# Designing an antibody Fv against a filamentous hemagglutinin family protein

The target is a filamentous hemagglutinin family N-terminal domain-containing protein from Actinomycetes, possibly just one domain of it.

Target sequence: MFAPVDSAFAKIDAATIEKLKTDDALLTKILTYHVVPGQISPDKIAGDQKSVQTGTVKVTGSGNVIKVNDANVICGGVKTANATVYLIDSVLMPA

Starting Fv, each chain numbered sequentially: VH: EVQLVESGGGLVQPGGSLRLSCAASGYTGGIYKMNWVRQAPGKGLEWMGWINPILGLTIYADSVKGRFTFSLDTSKSTAYLQMNSLRAEDTAVYYCARRDIIRRPAYWGQGTLVTVSS VL: DIQMTQSPSSLSASVGDRVTITCKASQNISNWLAWYQQKPGKAPKALIYSASSLQSGVPYRFSGSGSGTDFTLTISSLQPEDFATYYCQQIRYSPYTFGQGTKVEIK

In silico complex, binder last:
């Protein structure tokens, strides 16, 4: 799962934020684009990953320099009971 | 399964403040919205708004906007409802309700009673 | 805001009857509709999500149908434990409005 940090939301314009709050179908599309099925460790996350939304996210780089599409991974591979969480500095938008 | 338990309800004077908690157990991960819903005695259900843990977005119904604040502590799997400037018409049973985005099932807590009276 | 109108407001039926409750939305909400059951003094219980999908643990006598603006909850054979108030809720557009409720009484 790719989780945007609070500062990532400051990059989204006010009109888009308002639409995300009021249109649940758009919100669902954006949220599910942040989720890749399975628990994928940092050593296996690179490459094209198919999101739950069905769109592809492109994970590039390795080690301490990983990107998801154009977003930087700030803190990655945090394992929880249900997910491996990657913190990102921008919100992922499906094409 | 998700289990939700509300707490923090009680008697409060008009103009007062109260914080409700909604503790989640069982499956607490995934993509969801935590909704708050209230029901005045003998009345129907009123949606109050939701908070989402991934984007941190919140939305409030007009009846509570500016007075009530939602928050989440994901490390404790707990949602909070801060209620300020309480009025007699805020007297209700308060529920939290989790709705999973991917599968859209809903899970309800048992509710907690808030009574606003002198 | 989307208005959700339930019909009827109340009904009386016998055990074994087929019961139909309708919910009309003032705007197209696709299939973004849920049905809940609430017994007196208890929390609501989810019955149906996505207009027609049965929540886990709900008896098969409950079914939902509809899309767009017109939705139906059906109880194929009413049981004594089905005495309750039923609510629809749209979750397509904020605010996520509820219908006013339908009270089902057993004769």
């Amino acid at each position: 799962m790719f989780a945007p940090v609070d500062s990532a939301f400051a990059k989204i314009d006010a009109a888009t934020i308002e639409k995300l709050k009021t249109d649940d179908a758009l919100l669902t599309k954006i949220l599910t684009y942040h989720v890749v099925p399975g628990q994928i460790s940092p050593d296996k996350i690179a490459g094209d990953q198919k999101s739950v939304q069905t769109g592809t996210v492109k994970v590039t780089g390795s080690g301490n320099v990983i990107k998801v599409n154009d977003a930087n991974v700030i803190c990655g591979g945090v394992k929880t009971a249900n997910a491996t969480v990657y913190l990102i500095d921008s919100v992922l938008m499906p094409a | 399964e998700v289990q939700l338990v509300e707490s923090g309800g009680g008697l409060v004077q008009p103009g007062g403040s109260l914080r409700l908690s909604c503790a989640a157990s069982g499956y607490t991960g995934g993509i969801y919205k935590m909704n708050w819903v209230r029901q005045a005695p003998g009345k129907g259900l009123e949606w109050m708004g939701w908070i989402n843990p991934i984007l941190g977005l919140t939305i409030y119904a007009d009846s509570v906007k500016g007075r009530f604040t939602f928050s989440l502590d994901t490390s404790k799997s707990t949602a909070y409802l801060q209620m300020n400037s309480l009025r007699a018409e805020d007297t209700a049973v308060y529920y939290c309700a989790r709705r999973d985005i991917i599968r859209r099932p809903a899970y309800w807590g048992q509710g907690t009673l808030v009574t606003v009276s002198s | 805001d989307i208005q959700m109108t339930q019909s009827p407001s109340s009904l009386s039926a016998s055990v074994g009857d087929r019961v139909t409750i309708t919910c009309k939305a003032s705007q197209n909400i696709s299939n973004w509709l849920a049905w809940y059951q609430q017994k007196p003094g208890k929390a609501p219980k989810a019955l149906i999500y996505s207009a027609s999908s049965l929540q886990s643990g709900v008896p098969y006598r409950f079914s939902g149908s509809g899309s767009g603006t017109d939705f139906t909850l059906t109880i194929s054979s009413l049981q004594p434990e089905d005495f309750a108030t039923y609510y629809c809720q749209q979750i397509r557009y904020s605010p996520y409005t509820f219908g006013q409720g339908t009270k089902v009484e057993i004769k």

All structures here are computed, so every effect on binding is a prediction, not a measurement.

## Candidate 1

What happens with I91L and R92K in light CDR3? Predicted binding is weaker, and the complex cannot be modeled reliably. Light Ile91 only grazes target Asp24, whereas light Arg92 forms a salt bridge with target Asp23 and a backbone hydrogen bond with Asp24. Lysine keeps the charge but may not reproduce arginine's geometry, though either substitution could be responsible. The starting sequence remains the working design.

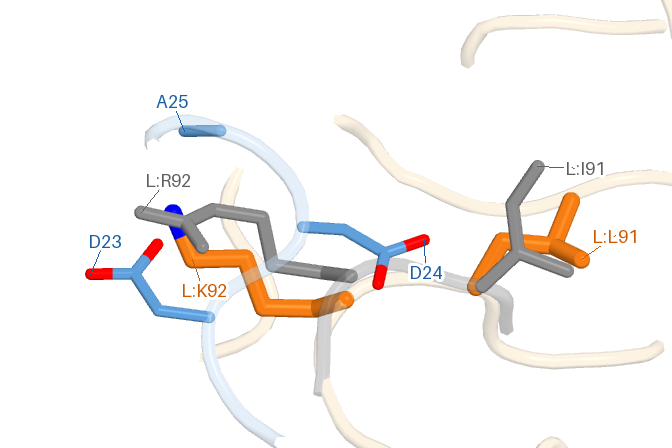
Light R92K and I91L beside target Asp23, Asp24 and Ala25, with old side chains gray, new ones orange and target residues blue. Only one of the repeated predictions is pictured each time, with dashes for its possible hydrogen bonds; the description keeps to bonds found in a majority of the models.

## Candidate 2

How do heavy T28S and light S94T compare? Predicted binding is essentially unchanged. Either residue at heavy 28 just brushes target Asn82. Light Thr94 keeps the backbone hydrogen bond to target Thr22 and adds a bond to the Lys21 backbone, with no evident net benefit. Neither substitution is kept.

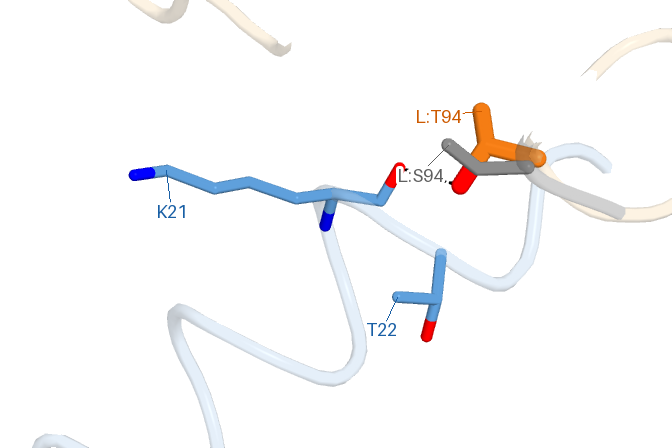
Light S94T with target Lys21 and Thr22.

## Candidate 3

What if heavy CDR2 takes L55F and L57F? The result is a predicted gain. Heavy Leu55 rests against target Phe9 and Leu31; phenylalanine also reaches Pro4, Leu27, Ile30 and His34. Heavy 57 trades target Ile17 for Phe9, Lys21 and Leu27. The rings probably cover this largely hydrophobic, helical surface more fully, although heavy Ile31 and Ile101 lose touch with target Leu31. Both substitutions enter the working design.

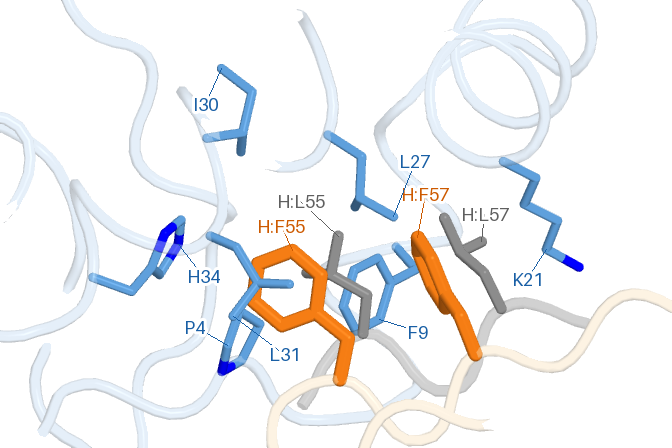
Heavy L55F and L57F with target Pro4, Phe9, Lys21, Leu27, Ile30, Leu31 and His34.

## Candidate 4

Now consider heavy I54L and I59P with light Y93P and S94R: what follows? A large predicted loss, with no trustworthy pose. In the working design, heavy Ile54 meets target Met1 and Leu31, heavy Ile59 meets Lys21, and light Tyr93 and Ser94 engage Asp23 and Thr22. The prolines might distort both loops, but the causes cannot be separated. All are discarded.

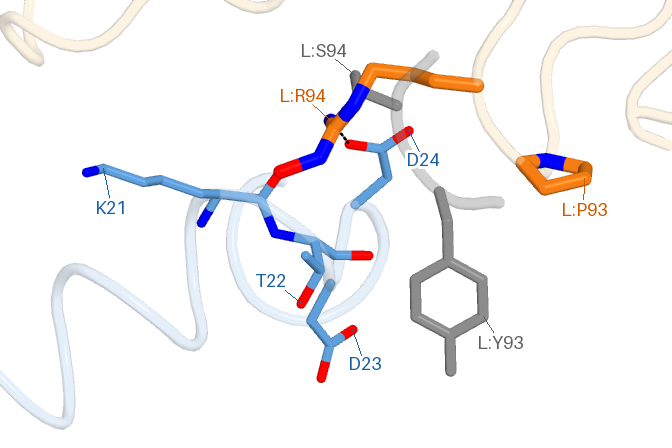
Light S94R and Y93P near target Lys21 through Asp24.

## Candidate 5

What about heavy F55H with light R92Q? Predicted binding is much weaker, and the placement is uncertain. Histidine offers a smaller, more polar ring to the hydrophobic patch around target Phe9, while glutamine cannot form a salt bridge with target Asp23. Either could matter, and neither is kept.

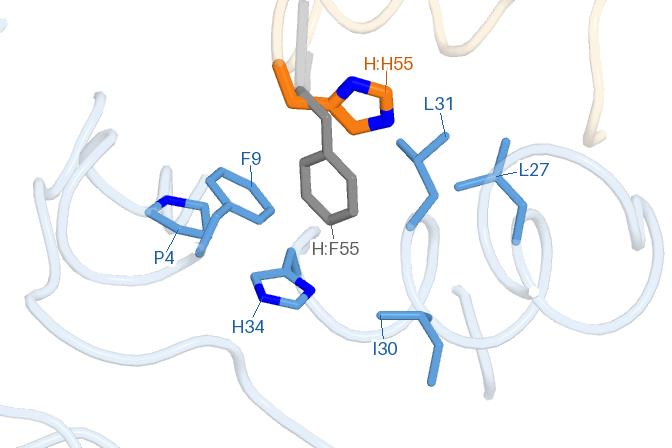
Heavy F55H laid onto the earlier pose, near target Phe9, Ile30 and Leu31.

## Candidate 6

Where do heavy K33L and light Y93G lead? The predicted effect is neutral. Heavy 33 gives up its salt bridge to target Asp24 and packs against Leu27, while heavy Arg99 picks up Asp24, perhaps compensating. Light Gly93 loses tyrosine's packing on target Asp23, but light Ser94 gains a backbone hydrogen bond to Lys21. The working design stays.

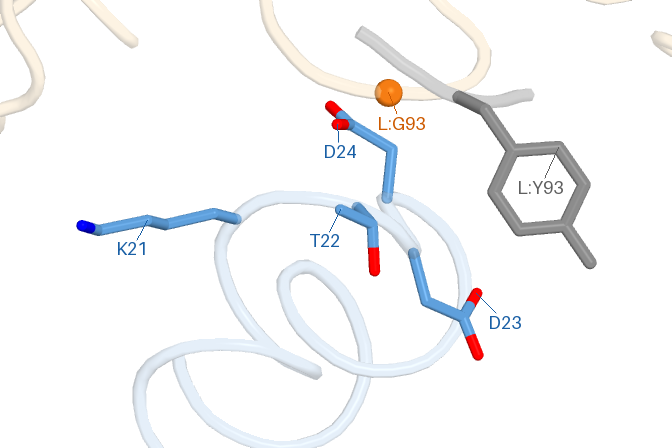
Light Y93G beside target Lys21 through Asp24.

## Candidate 7

How does the Fv respond to heavy F55I and I101V? The pair is expected to hurt. Heavy Ile55 retains target Phe9 and Leu27 but loses Pro4, Ile30, Leu31 and His34. In heavy CDR3, position 101 shifts from target Thr28 to Leu31. Reduced coverage at 55 is a plausible cause, and the candidate is dropped.

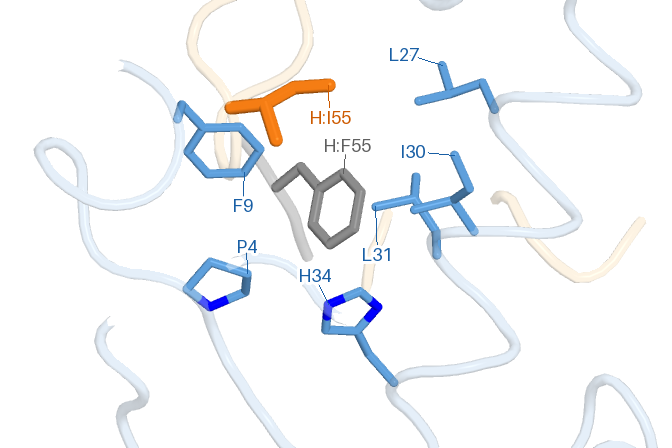
Heavy F55I with target Pro4, Phe9, Leu27, Ile30, Leu31 and His34.

## Candidate 8

What do heavy G29D and F57K bring? The predicted effect is strongly negative, without a dependable pose. Heavy Gly29 lies at the fringe, near target Asn82. Heavy Phe57 packs against target Phe9, Lys21 and Leu27, so lysine there would put a positive charge beside hydrophobic groups and another lysine. Losing glycine's flexibility may also contribute. Neither is retained.

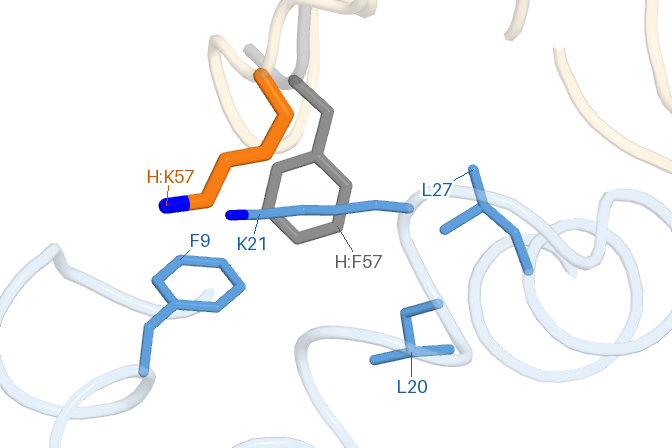
Heavy F57K near target Phe9, Leu20, Lys21 and Leu27.

## Candidate 9

And heavy G29A with light R92E? Predicted binding falls sharply, and no convincing pose emerges. Glutamate replaces the salt-bridging arginine with a negative charge facing target Asp23 and Asp24. Repulsion is likely, though the alanine may also constrain heavy CDR1. Both are set aside.

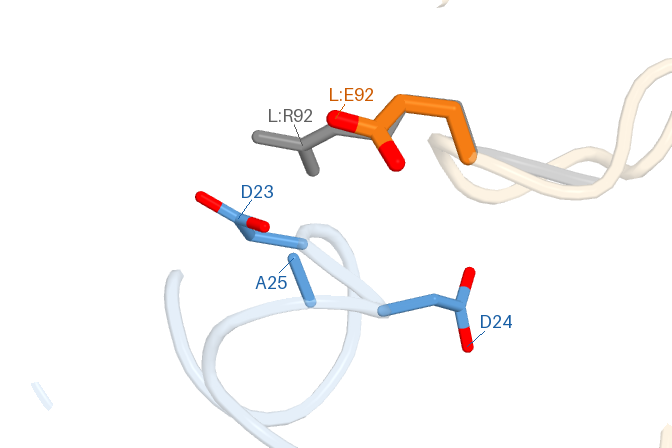
Light R92E laid onto the earlier pose, beside target Asp23, Asp24 and Ala25.

## Candidate 10

What comes of heavy T58F and light R92D? A large predicted loss, again with uncertain geometry. Heavy Thr58 only skims target Lys21, so the ring's role is unclear. Aspartate at light 92 is both short and negative, plausibly a poor partner for target Asp23. The working design is unchanged.

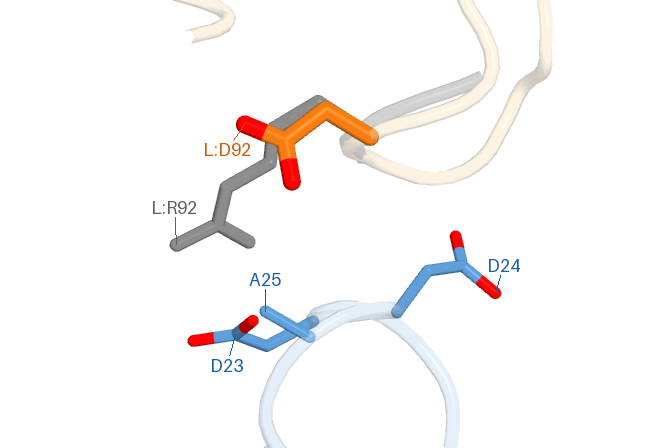
Light R92D laid onto the earlier pose, beside target Asp23, Asp24 and Ala25.

## Candidate 11

How do heavy I54E, F55T and T58Y fare with light W32L? They are expected to hurt badly, and the pose is unresolved. Heavy 54 and 55 would present charged and polar groups to target Leu31 and its neighbors, while light 32 loses the ring lying against target Asp24 and Ala25. No single cause is isolated, and nothing carries forward.

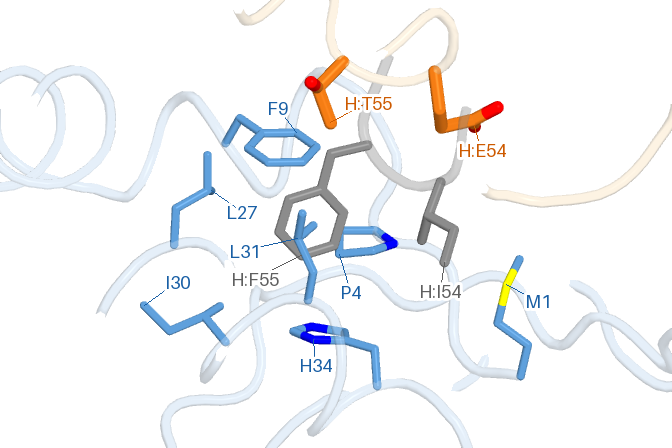
Heavy F55T and I54E near target Met1, Phe9 and Leu31.

## Candidate 12

What happens in the CDR1 loops with heavy G30L and light W32Y? Predicted binding is stronger. Heavy Gly30 has no steady contact, whereas leucine reaches target Met1. Light Tyr32 keeps target Asp24 but loses Ala25. Elsewhere, heavy Phe57 gains target Leu20 and heavy Ile101 regains Leu31. The added hydrophobic packing may explain the result, and both substitutions join the working design.

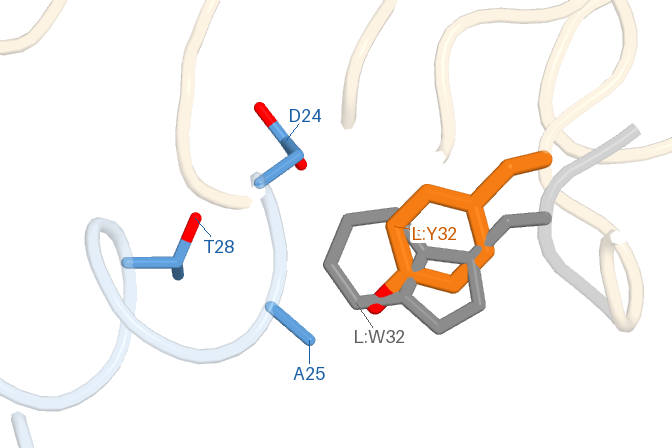
Light W32Y with target Asp24, Ala25 and Thr28.

## Candidate 13

What is the effect of light I91L and Y93V? It is a large predicted loss. Light 91 still only grazes target Asp24, while light Val93 loses Asp23 and merely brushes Thr22. Candidate 6 tolerates glycine at 93, so the lost packing explains little. I91L also appears in candidate 1, making it suspect, though it is never tested alone. Both are rejected.

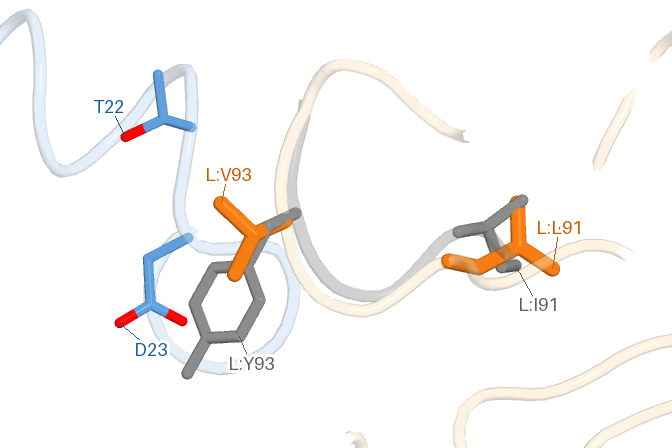
Light Y93V and I91L near target Thr22 and Asp23.

## Candidate 14

Suppose we make heavy G29M and F55S: what then? Predicted binding is far weaker, with no reliable placement. Serine probably leaves the surface around target Phe9 and Leu31 uncovered, and methionine replaces the flexible glycine near target Asn82. The working design stands.

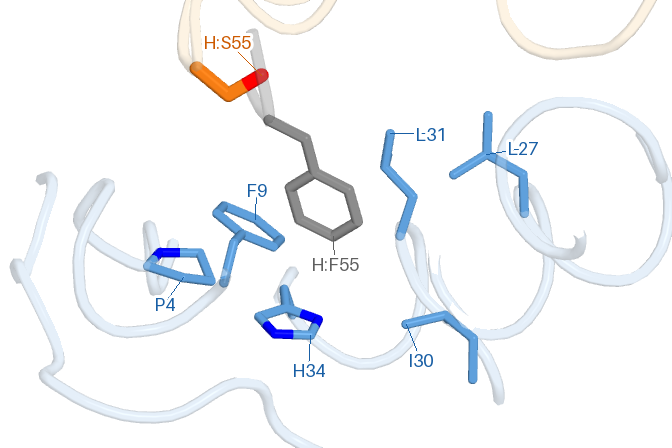
Heavy F55S laid onto the earlier pose, near target Phe9, Ile30 and Leu31.

## Candidate 15

How about heavy T28S and F55L? The predicted effect is strongly negative. Heavy Leu55 keeps target Pro4, Phe9 and Leu31 but loses Leu27, Ile30 and His34. Candidate 2 tolerates T28S, which points toward the missing ring. However, heavy Thr28 now hydrogen bonds to target Asn82 and serine loses that bond, so both may contribute. Neither is adopted.

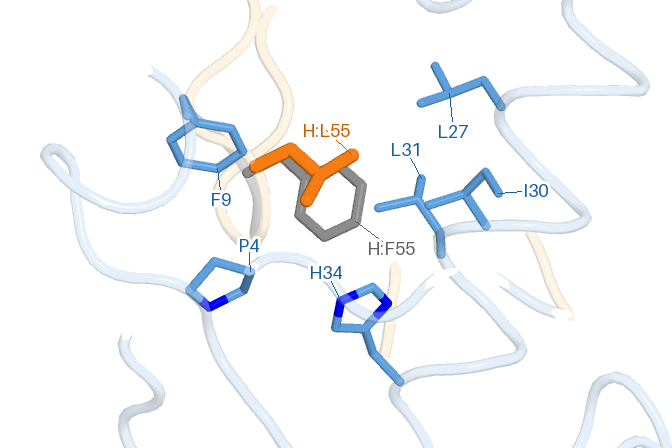
Heavy F55L with target Pro4, Phe9, Leu27, Ile30, Leu31 and His34.

## Candidate 16

What does heavy K33L do alongside heavy T58I? Together they are expected to help. Heavy 33 again exchanges the target Asp24 salt bridge for packing on Leu27, and heavy 58 loses a backbone hydrogen bond to target Lys21. Meanwhile, heavy Leu30 gains target Asn82 and Ala83, and heavy Ile31 regains Leu31. These mixed changes give no clear explanation. The working design takes both substitutions.

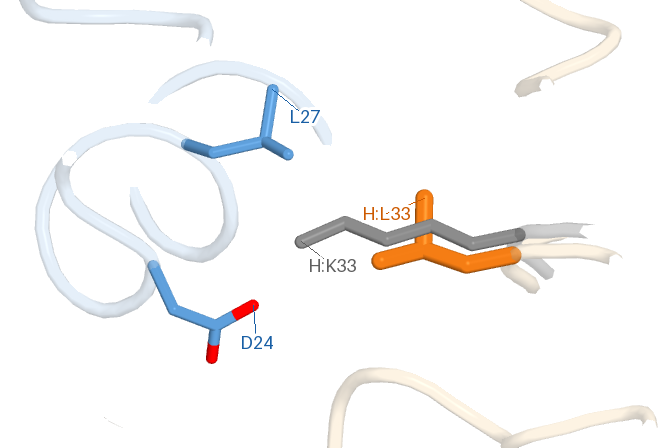
Heavy K33L with target Asp24 and Leu27.

## Candidate 17

What results from heavy N52E, I54F and A106W with light Y32W? We get a predicted gain. Heavy Phe54 keeps isoleucine's contacts with target Met1 and Leu31 and adds Ala3, Pro4 and His34. The restored light Trp32 adds target Thr28 to Asp24 and Ala25. Heavy 52 packs on target Leu31 before and after, while heavy 106 makes no steady contact. Broader aromatic coverage is a reasonable inference, though credit cannot be divided. All are kept.

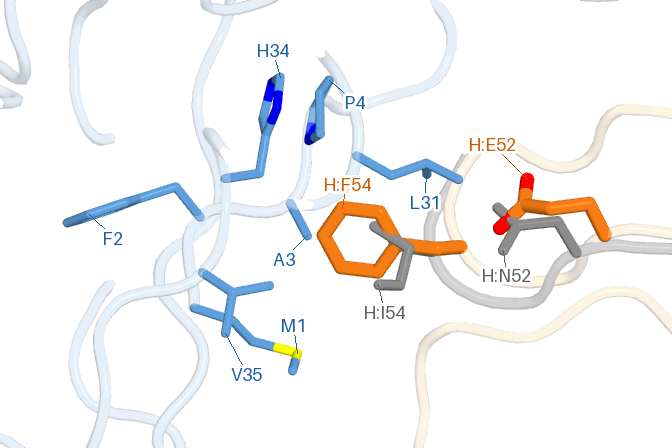
Heavy I54F and N52E near target Met1, Ala3, Pro4, Leu31 and His34.

## The resulting design

Candidate 17 is the best overall, with a confidently modeled interface and much stronger predicted binding than the start. It carries heavy G30L, K33L, N52E, I54F, L55F, L57F, T58I and A106W, and the original light chain.

Final sequence: VH: EVQLVESGGGLVQPGGSLRLSCAASGYTGLIYLMNWVRQAPGKGLEWMGWIEPFFGFIIYADSVKGRFTFSLDTSKSTAYLQMNSLRAEDTAVYYCARRDIIRRPWYWGQGTLVTVSS VL: DIQMTQSPSSLSASVGDRVTITCKASQNISNWLAWYQQKPGKAPKALIYSASSLQSGVPYRFSGSGSGTDFTLTISSLQPEDFATYYCQQIRYSPYTFGQGTKVEIK

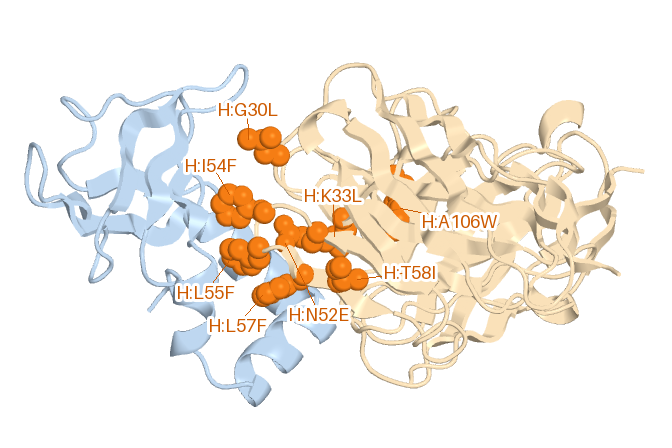
The final complex, target pale blue and binder pale orange, with side chains that differ from the start as orange spheres.

## What does this target want?

The predictions favor phenylalanines at heavy 54, 55 and 57, covering the largely hydrophobic surface around target Met1, Pro4, Phe9, Leu27, Ile30, Leu31 and His34. Heavy Leu30, Ile31, Trp50 and Ile101 extend that packing.

At target Asp23 and Asp24, they favor arginine partners, light Arg92 and heavy Arg99 respectively. An aromatic residue at light 32, a hydrogen bond from light Tyr96 and backbone pairing between light Ser94 and target Thr22 complete this region.

They argue against smaller or polar residues at heavy 55, lysine at heavy 57, and any tested replacement of light Arg92, especially an acidic one. Replacing heavy Gly29 or light Ile91, or adding prolines to the contact loops, also accompanies predicted losses. Because substitutions always come in groups, each of these preferences remains an inference.